# Side-chain swaps in an antibody Fv designed against bacterial N-acetylglutamate synthase

Target, bacterial N-acetylglutamate synthase (possibly a single domain): MNYQGKSFRPISNSDNGETSEETLFHYQQEGNILTCEYAGGKIIKGHLIGLVDREGKINMRYHQVNTSGELMTGICHSVPEKMENGKIRLHETWQWTSGDQSKGNSVLEEI

Starting Fv, numbered sequentially along each chain: VH: EVQLVESGGGLVQPGGSLRLSCAASGFTIEDYYMDWVRQAPGKGLEWVADVNILEGLTIYNQRFKGRFTLSVDRSKNTLYLQMNSLRAEDTAVYYCARREPGFSELFYWGQGTLVTVSS VL: DIQMTQSPSSLSASVGDRVTITCKASQDIKQFFAWYQQKPGKAPKLLIYSASSLHTGVPSRFSGSGSGTDFTLTISSLQPEDFATYYCQQASSQPYTFGQGTKVEIK

Folding the sequences together gives this model.
Amino acid sequence: MNYQGKSFRPISNSDNGETSEETLFHYQQEGNILTCEYAGGKIIKGHLIGLVDREGKINMRYHQVNTSGELMTGICHSVPEKMENGKIRLHETWQWTSGDQSKGNSVLEEI
Amino acid sequence: EVQLVESGGGLVQPGGSLRLSCAASGFTIEDYYMDWVRQAPGKGLEWVADVNILEGLTIYNQRFKGRFTLSVDRSKNTLYLQMNSLRAEDTAVYYCARREPGFSELFYWGQGTLVTVSS
Amino acid sequence: DIQMTQSPSSLSASVGDRVTITCKASQDIKQFFAWYQQKPGKAPKLLIYSASSLHTGVPSRFSGSGSGTDFTLTISSLQPEDFATYYCQQASSQPYTFGQGTKVEIK
């Protein structure tokens, strides 16, 4: 699966996450390497890099500055589901590697 | 077929220690989040801890205040729960469980192993 | 910690009855929520994940609904094998907490 030029909107996130439906992800992909810069919700500026496998699963590292001025880092594992309309839903499990190191879940859908 | 087999339960005195094992087959544990959940006799379920084995990231239920520790033997495809300073209220059946990628719900469960903490 | 409160704590019903069990979360957990079935002497078994998604192999008489704080498990036509205790769980944030359980007894 290739995410190049695909855009995603958060549908839900655990309360300890920082995204909102305003946090849009415009993915760039070259080979199996995925990148994205993002902002919105509690995020002033964020960046992620990830590896995409043959099934379209993404293993990501992210870092971002939040609206409290804190530098946050984390990991995210993203799993694609093809919806009936042919667009992609991403199921994500994530964990902060900064702060309290808590875990959470999120769902994104292709715009 | 996914299988999880817990072992190492038994009778232990208060203040003692016990190590539980969860032997996995049908999958490689390194690829998954795995959990321990316990159930006191006649009571409900209580989440103990989880681990993402590939990343080495573990979260514990703070109720146990550092008495419990997870470890992994990748060569045996086995997850361990080390329990120290055991108390009567730790008497329970201990289950291991596996999540599916992208989800935090518990899709597969072992049969459990009984730990009894009694004088 | 997020408290999960199930209702009722127990019920008795006849084969063929429609059974409804509810679970309320103390804060918004979105759809990060599961239902489990546990028979005496057995491990819990996943029925419903993501509030409404049926796990593979679970009979279609089971359904889940809700999001946010209020969740419902429905058994549309109770069968003898559905005698069990049912648990809800939030999977939104640690510690992942369970409801106290609902025991379903067959008349």

All structures and outcomes here were computed, and none was tested by experiment.

## Trial 1. Heavy-chain E55P

Heavy-chain E55, in CDR-H2, formed a salt bridge with target R61, hydrogen-bonded to H77 and lay against I75. With proline there, the design ranked lower than the start, which remained the running best. P55 made no lasting contact, and heavy-chain L57 and I59 and light-chain K30 each lost some packing. Proline offers no charge to an arginine and may also have distorted the loop.

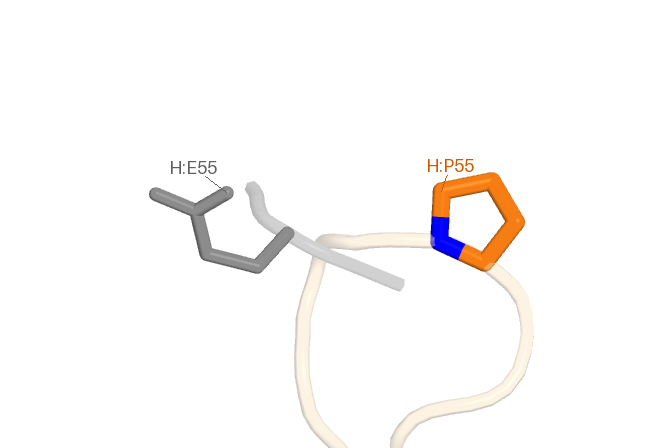
Heavy-chain E55P with the old binder overlaid on the new pose and no target residue near enough to draw; close-ups show old side chains in gray, new ones in orange and target residues in blue. Only one of the repeated predictions is pictured each time, with dashes for its possible hydrogen bonds; the discussion ignores those that don't recur across predictions.

## Trial 2. Light-chain S93N

Light-chain S93, in CDR-L3, had no stable contact with the target. The swap to asparagine brought a predicted gain and became the running best. N93 hydrogen-bonded to target N16, its longer amide side chain probably reaching a polar loop that serine could not.

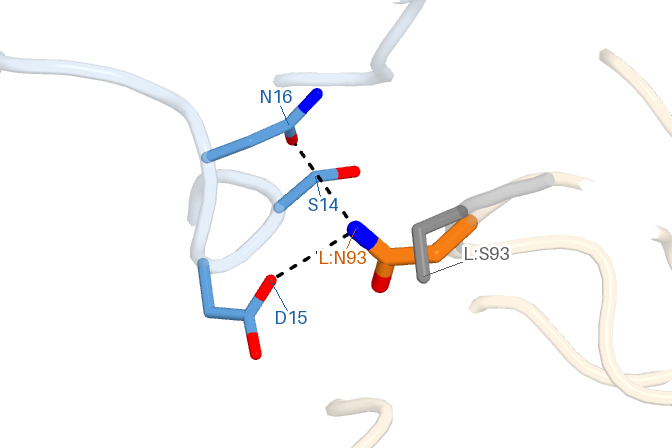
Light-chain S93N with target S14, D15 and N16.

## Trial 3. Light-chain S92Y

The neighboring light-chain S92 hydrogen-bonded to target S14 through its backbone. Computed binding went down sharply with tyrosine, and the swap was discarded. Y92 kept that bond, rested against S14 and D15 and bonded to the D15 backbone, while some heavy-chain contacts also appeared. However, the bonds from light-chain K30 to target N13 and from light-chain N93 to target N16 disappeared, and heavy-chain R99 came close to the like-charged target K103. These shifts may have outweighed the added contacts.

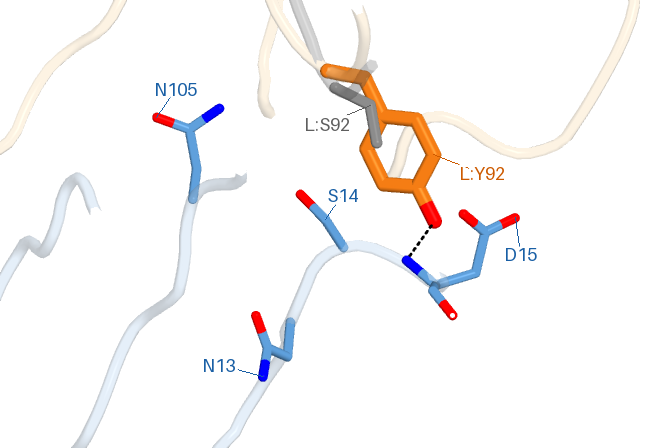
Light-chain S92Y with target N13, S14, D15 and N105.

## Trial 4. Light-chain K30Y

In CDR-L1, light-chain K30 lay along target S12 and hydrogen-bonded to the N13 backbone. The tyrosine variant ranked worse than the running best. Its ring touched both residues, but the hydrogen bond was gone. A flexible, positively charged donor seemed better suited to this polar stretch, which includes the acidic target D15.

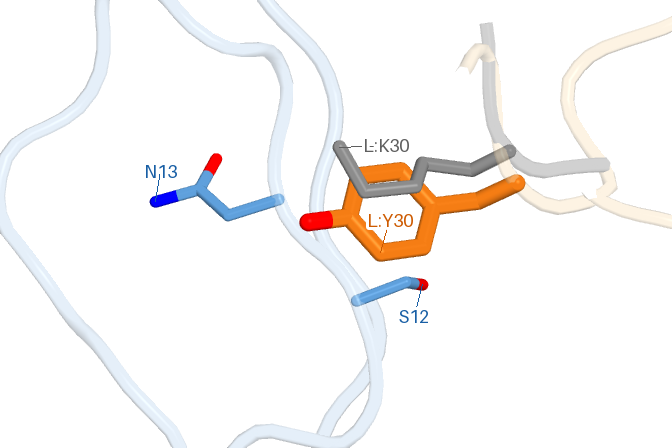
Light-chain K30Y with target S12 and N13.

## Trial 5. Heavy-chain R99E/P101L

Two CDR-H3 residues changed together: heavy-chain R99, which had no persistent target contact, and P101, which only grazed target K57 and V79. The pair produced a large predicted gain and joined light-chain S93N in the running best.

E99 formed a salt bridge with target K103, and L101 settled against target H77. Heavy-chain Y33 gained packing and a hydrogen bond with target Q95, and the heavy-chain G102 backbone bonded to target T93. Heavy-chain D50 and I59 no longer packed against K103, although D50 kept its salt bridge. Reversing the charge near a lysine plausibly helped, as might freeing the loop from proline, but neither swap was tried alone.

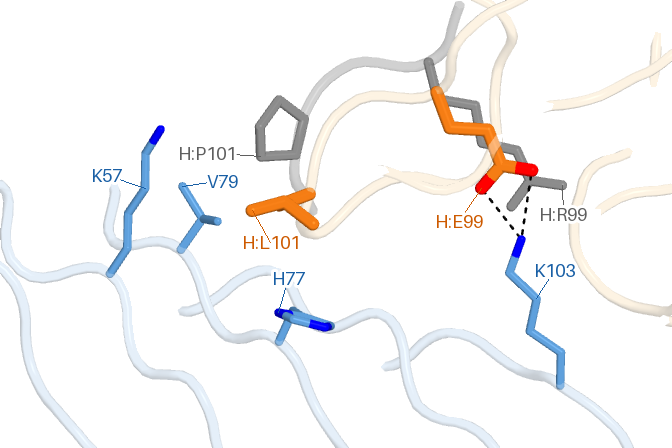
Heavy-chain R99E/P101L with target K57, H77, V79 and K103.

## Trial 6. Heavy-chain Y33F

Heavy-chain Y33, in CDR-H1, sat against target T93, Q95 and K103 and hydrogen-bonded to Q95. Removing its hydroxyl was predicted to be tolerated, with no gain to justify keeping the swap. F33 retained T93 and K103 but lost Q95, suggesting that the ring mattered more than the hydrogen bond.

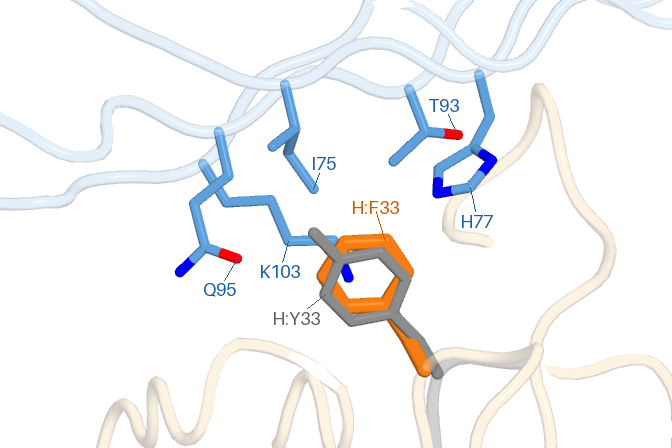
Heavy-chain Y33F with target I75, H77, T93, Q95 and K103.

## Trial 7. Heavy-chain L57G/G102V

Heavy-chain L57, in CDR-H2, covered target I75 and Q95, while G102, in CDR-H3, made a backbone hydrogen bond to target T93. The double swap ranked far lower and was dropped.

G57 merely brushed Q95. V102 touched target H77, S78, V79, H91 and E92 and made backbone bonds to T93 and N105, and heavy-chain E55 also gained contacts. Meanwhile, light-chain F32 lost target S106 and V107, and light-chain A91 lost its bond to N105. Either the missing leucine or a shift forced by valine could have been responsible.

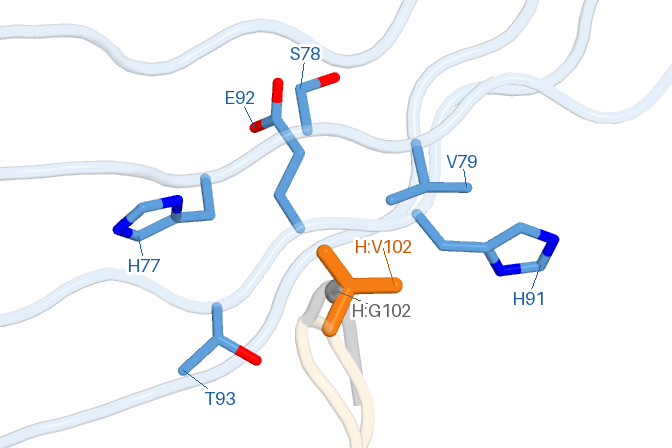
Heavy-chain G102V with target H77, S78, V79, H91, E92 and T93.

## Trial 8. Heavy-chain S104L

Heavy-chain S104, in CDR-H3, hydrogen-bonded to target N105. Leucine gave a predicted loss, so serine stayed. L104 pressed against target T93, G104 and N105 without that bond. Although the heavy-chain G102 backbone picked up N105, light-chain A91 lost it, and light-chain F32 again parted from target S106 and V107. The bulkier side chain probably displaced the light chain from this strand.

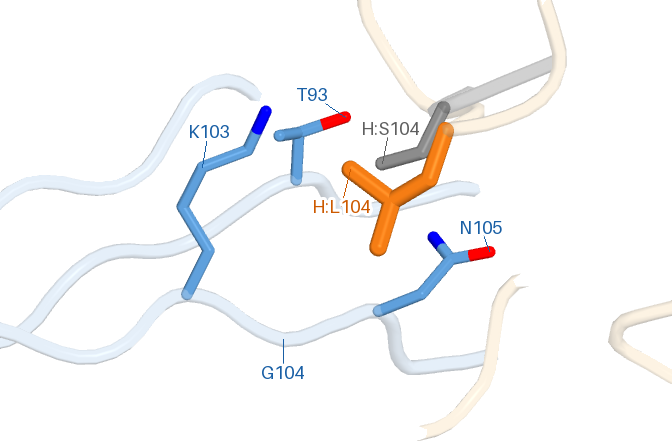
Heavy-chain S104L with target T93, K103, G104 and N105.

## Trial 9. Heavy-chain L57Y/light-chain F32D

Heavy-chain L57 contacted target I75 and Q95, and light-chain F32, in CDR-L1, spanned target N13, N105, S106 and V107. Together, the swaps were predicted to be severely damaging and were rejected. The variant could not be placed reliably on the target, so no new contacts could be assigned. Replacing a broad aromatic face with a small acid may have been costly, and tyrosine may have crowded the leucine site, but the two effects could not be separated.

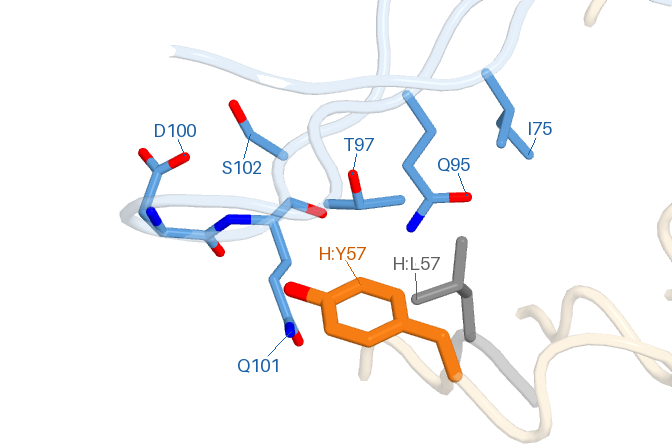
Heavy-chain L57Y, with the variant overlaid on the earlier pose, beside target I75, Q95, T97, D100, Q101 and S102.

## Trial 10. Heavy-chain E100I

Heavy-chain E100, in CDR-H3, made only glancing contact with target T93. Computed binding was essentially unchanged with isoleucine, and the running best stood. I100 was just as marginal, which probably explains why exchanging an acid for a hydrophobic residue mattered so little.

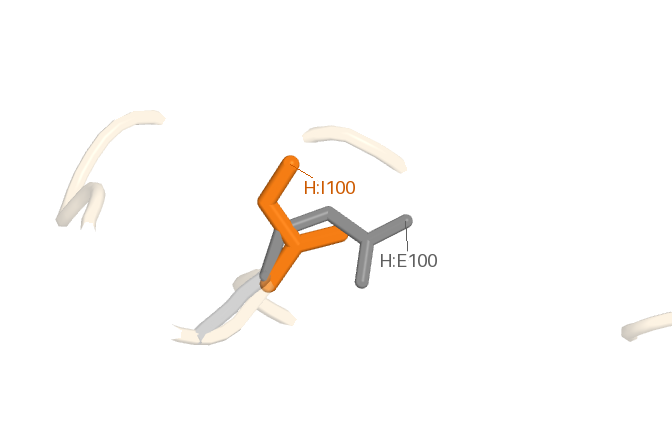
Heavy-chain E100I, with no target residue near enough to draw.

## Trial 11. Heavy-chain D50G/L57R

In CDR-H2, heavy-chain D50 formed a salt bridge with target K103, and L57 lay against target I75 and Q95. This pair ranked much worse and was not carried forward. No trustworthy bound arrangement emerged. The swaps removed one of the acids serving K103 and put a positive charge where leucine had met a partly nonpolar surface; either or both could have caused the loss.

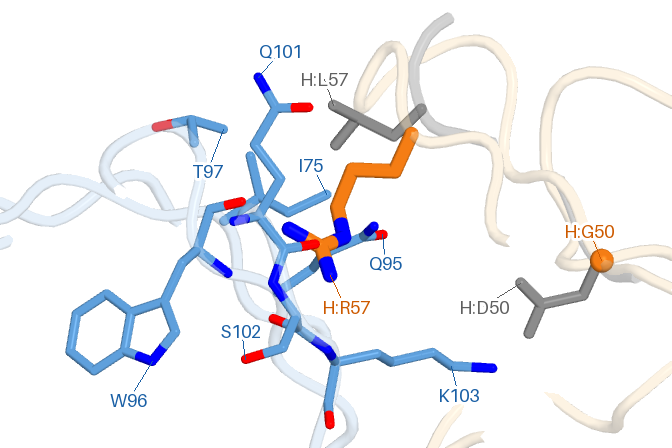
Heavy-chain D50G/L57R, with the variant overlaid on the earlier pose, beside target I75, Q95, W96, T97, Q101, S102 and K103.

## Trial 12. Light-chain A91S

Light-chain A91, in CDR-L3, hydrogen-bonded to target N105 through its backbone. The serine variant ranked about level with the running best and was not adopted. S91 made the same bond, consistent with a main-chain contact that either small residue could supply.

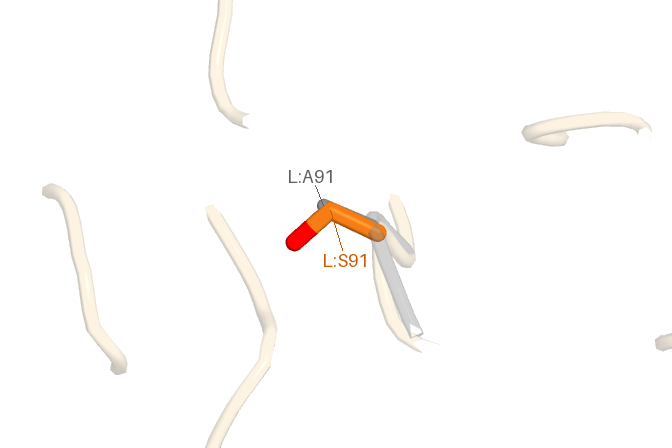
Light-chain A91S, with no target residue near enough to draw.

## Trial 13. Heavy-chain L101N

Heavy-chain L101, introduced in trial 5, rested against target H77. Asparagine was predicted to be tolerated, and leucine was retained. N101 touched H77 as well, so a hydrophobic side chain did not appear essential. This fitted a role for E99 in the earlier gain, but left open a benefit from simply removing proline.

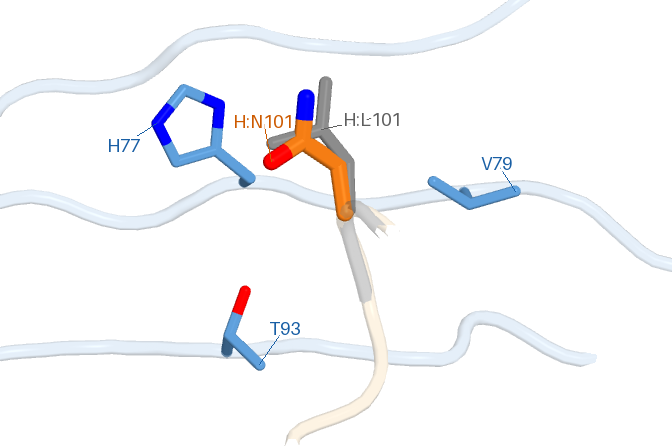
Heavy-chain L101N with target H77, V79 and T93.

## Trial 14. Heavy-chain S104Q

Heavy-chain S104, the hydrogen-bond partner of target N105, was next swapped for glutamine. Computed binding went down, leaving the running best in place. Q104 kept a bond to N105, added one to the target G104 backbone and lay along K103, G104 and N105. Yet light-chain K30 lost target S12 and N13, and light-chain F32 lost N13. Since both leucine and glutamine cost light-chain contacts, size seemed a likelier problem than polarity.

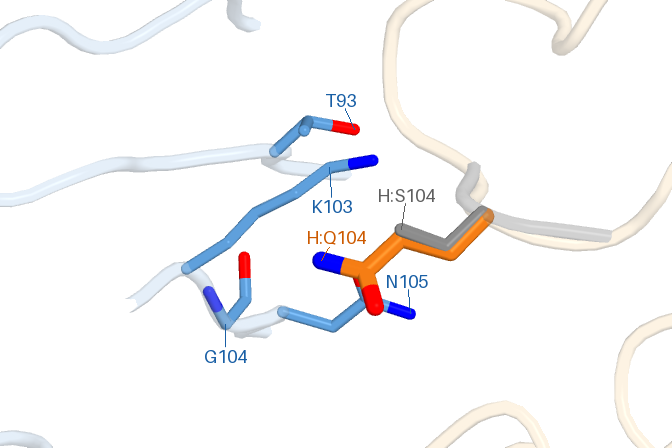
Heavy-chain S104Q with target T93, K103, G104 and N105.

## Trial 15. Heavy-chain Y33W

Heavy-chain Y33 touched target T93, Q95 and K103, with a hydrogen bond to Q95. With tryptophan the design ranked neither higher nor lower, so tyrosine remained. W33 kept that bond and the T93 and K103 contacts while extending to target I75 and H77. Heavy-chain L57 gained target Q101, but light-chain A91 lost its bond to target N105. The site appeared to accept any of the three aromatic residues without rewarding extra area.

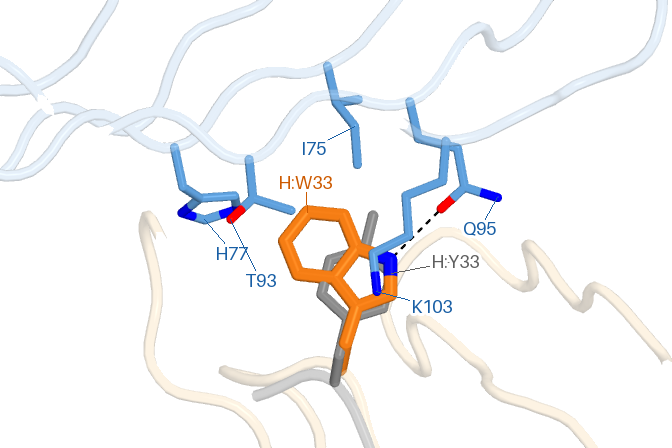
Heavy-chain Y33W with target I75, H77, T93, Q95 and K103.

## Trial 16. Light-chain S92Y

Light-chain S92, still backbone-bonded to target S14, was again swapped for tyrosine, now alongside heavy-chain R99E/P101L. This time computed binding held about steady, and the swap was not kept.

Y92 made the same S14 and D15 contacts as in trial 3, and light-chain N93 gained a bond to target D15. Light-chain K30 lost its N13 hydrogen bond and D15 salt bridge, and light-chain F32 lost N13. The milder outcome may have reflected the survival of the N93 bond to target N16, or the absence of heavy-chain R99 near target K103. The effect of this swap thus depended on the rest of the design.

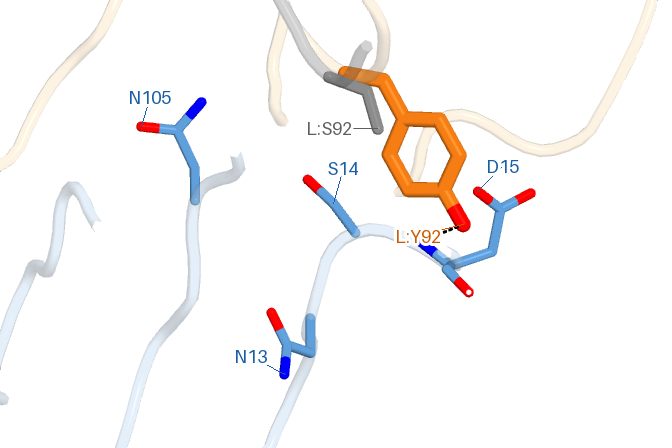
Light-chain S92Y with target N13, S14, D15 and N105.

## Final design and what the target favors

The overall best was the trial 5 design, carrying light-chain S93N and heavy-chain R99E/P101L. It ranked far higher than the start, and its interface was predicted with confidence.

Final Fv: VH: EVQLVESGGGLVQPGGSLRLSCAASGFTIEDYYMDWVRQAPGKGLEWVADVNILEGLTIYNQRFKGRFTLSVDRSKNTLYLQMNSLRAEDTAVYYCAREELGFSELFYWGQGTLVTVSS VL: DIQMTQSPSSLSASVGDRVTITCKASQDIKQFFAWYQQKPGKAPKLLIYSASSLHTGVPSRFSGSGSGTDFTLTISSLQPEDFATYYCQQASNQPYTFGQGTKVEIK

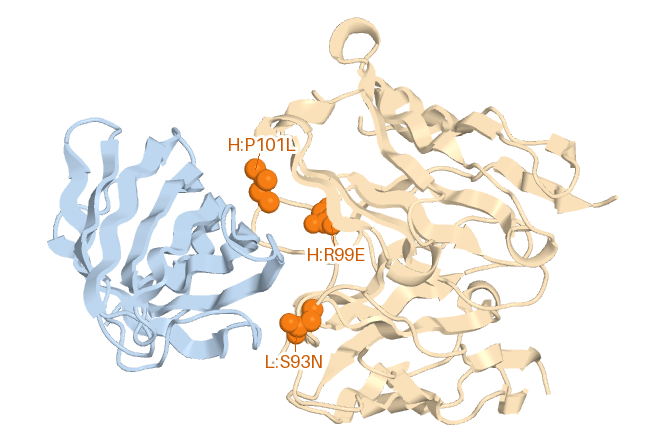
The whole final complex, with the target in pale blue, the binder in pale orange and side chains that differ from the start as orange spheres.

The predictions favored acids facing the target's basic residues: heavy-chain D50 and E99 at K103, which light-chain Q94 and Y96 also contacted, and heavy-chain E55 at R61. Across the target's strands, they favored an aromatic residue at heavy-chain 33 and a small serine at heavy-chain 104. The best model also used heavy-chain L57 against target I75 and Q95, the heavy-chain G102 backbone at T93, heavy-chain F103 at H91, and light-chain F32 over N105 to V107. L57, G102, F32 and D50 were changed only in pairs and F103 never, so their individual importance remained uncertain.

Along target S12 to N16, the predictions favored hydrogen-bonding side chains, notably light-chain K30 and N93, accompanied by Q27 and Q31. Heavy-chain 100 and 101 and light-chain 91 accepted the alternatives tried in the best design. The predictions argued against proline at heavy-chain 55, bulk at heavy-chain 104, tyrosine at light-chain 30 and probably positive charge near target K103. Larger side chains that added local contacts while costing the light chain its existing ones brought no predicted gain.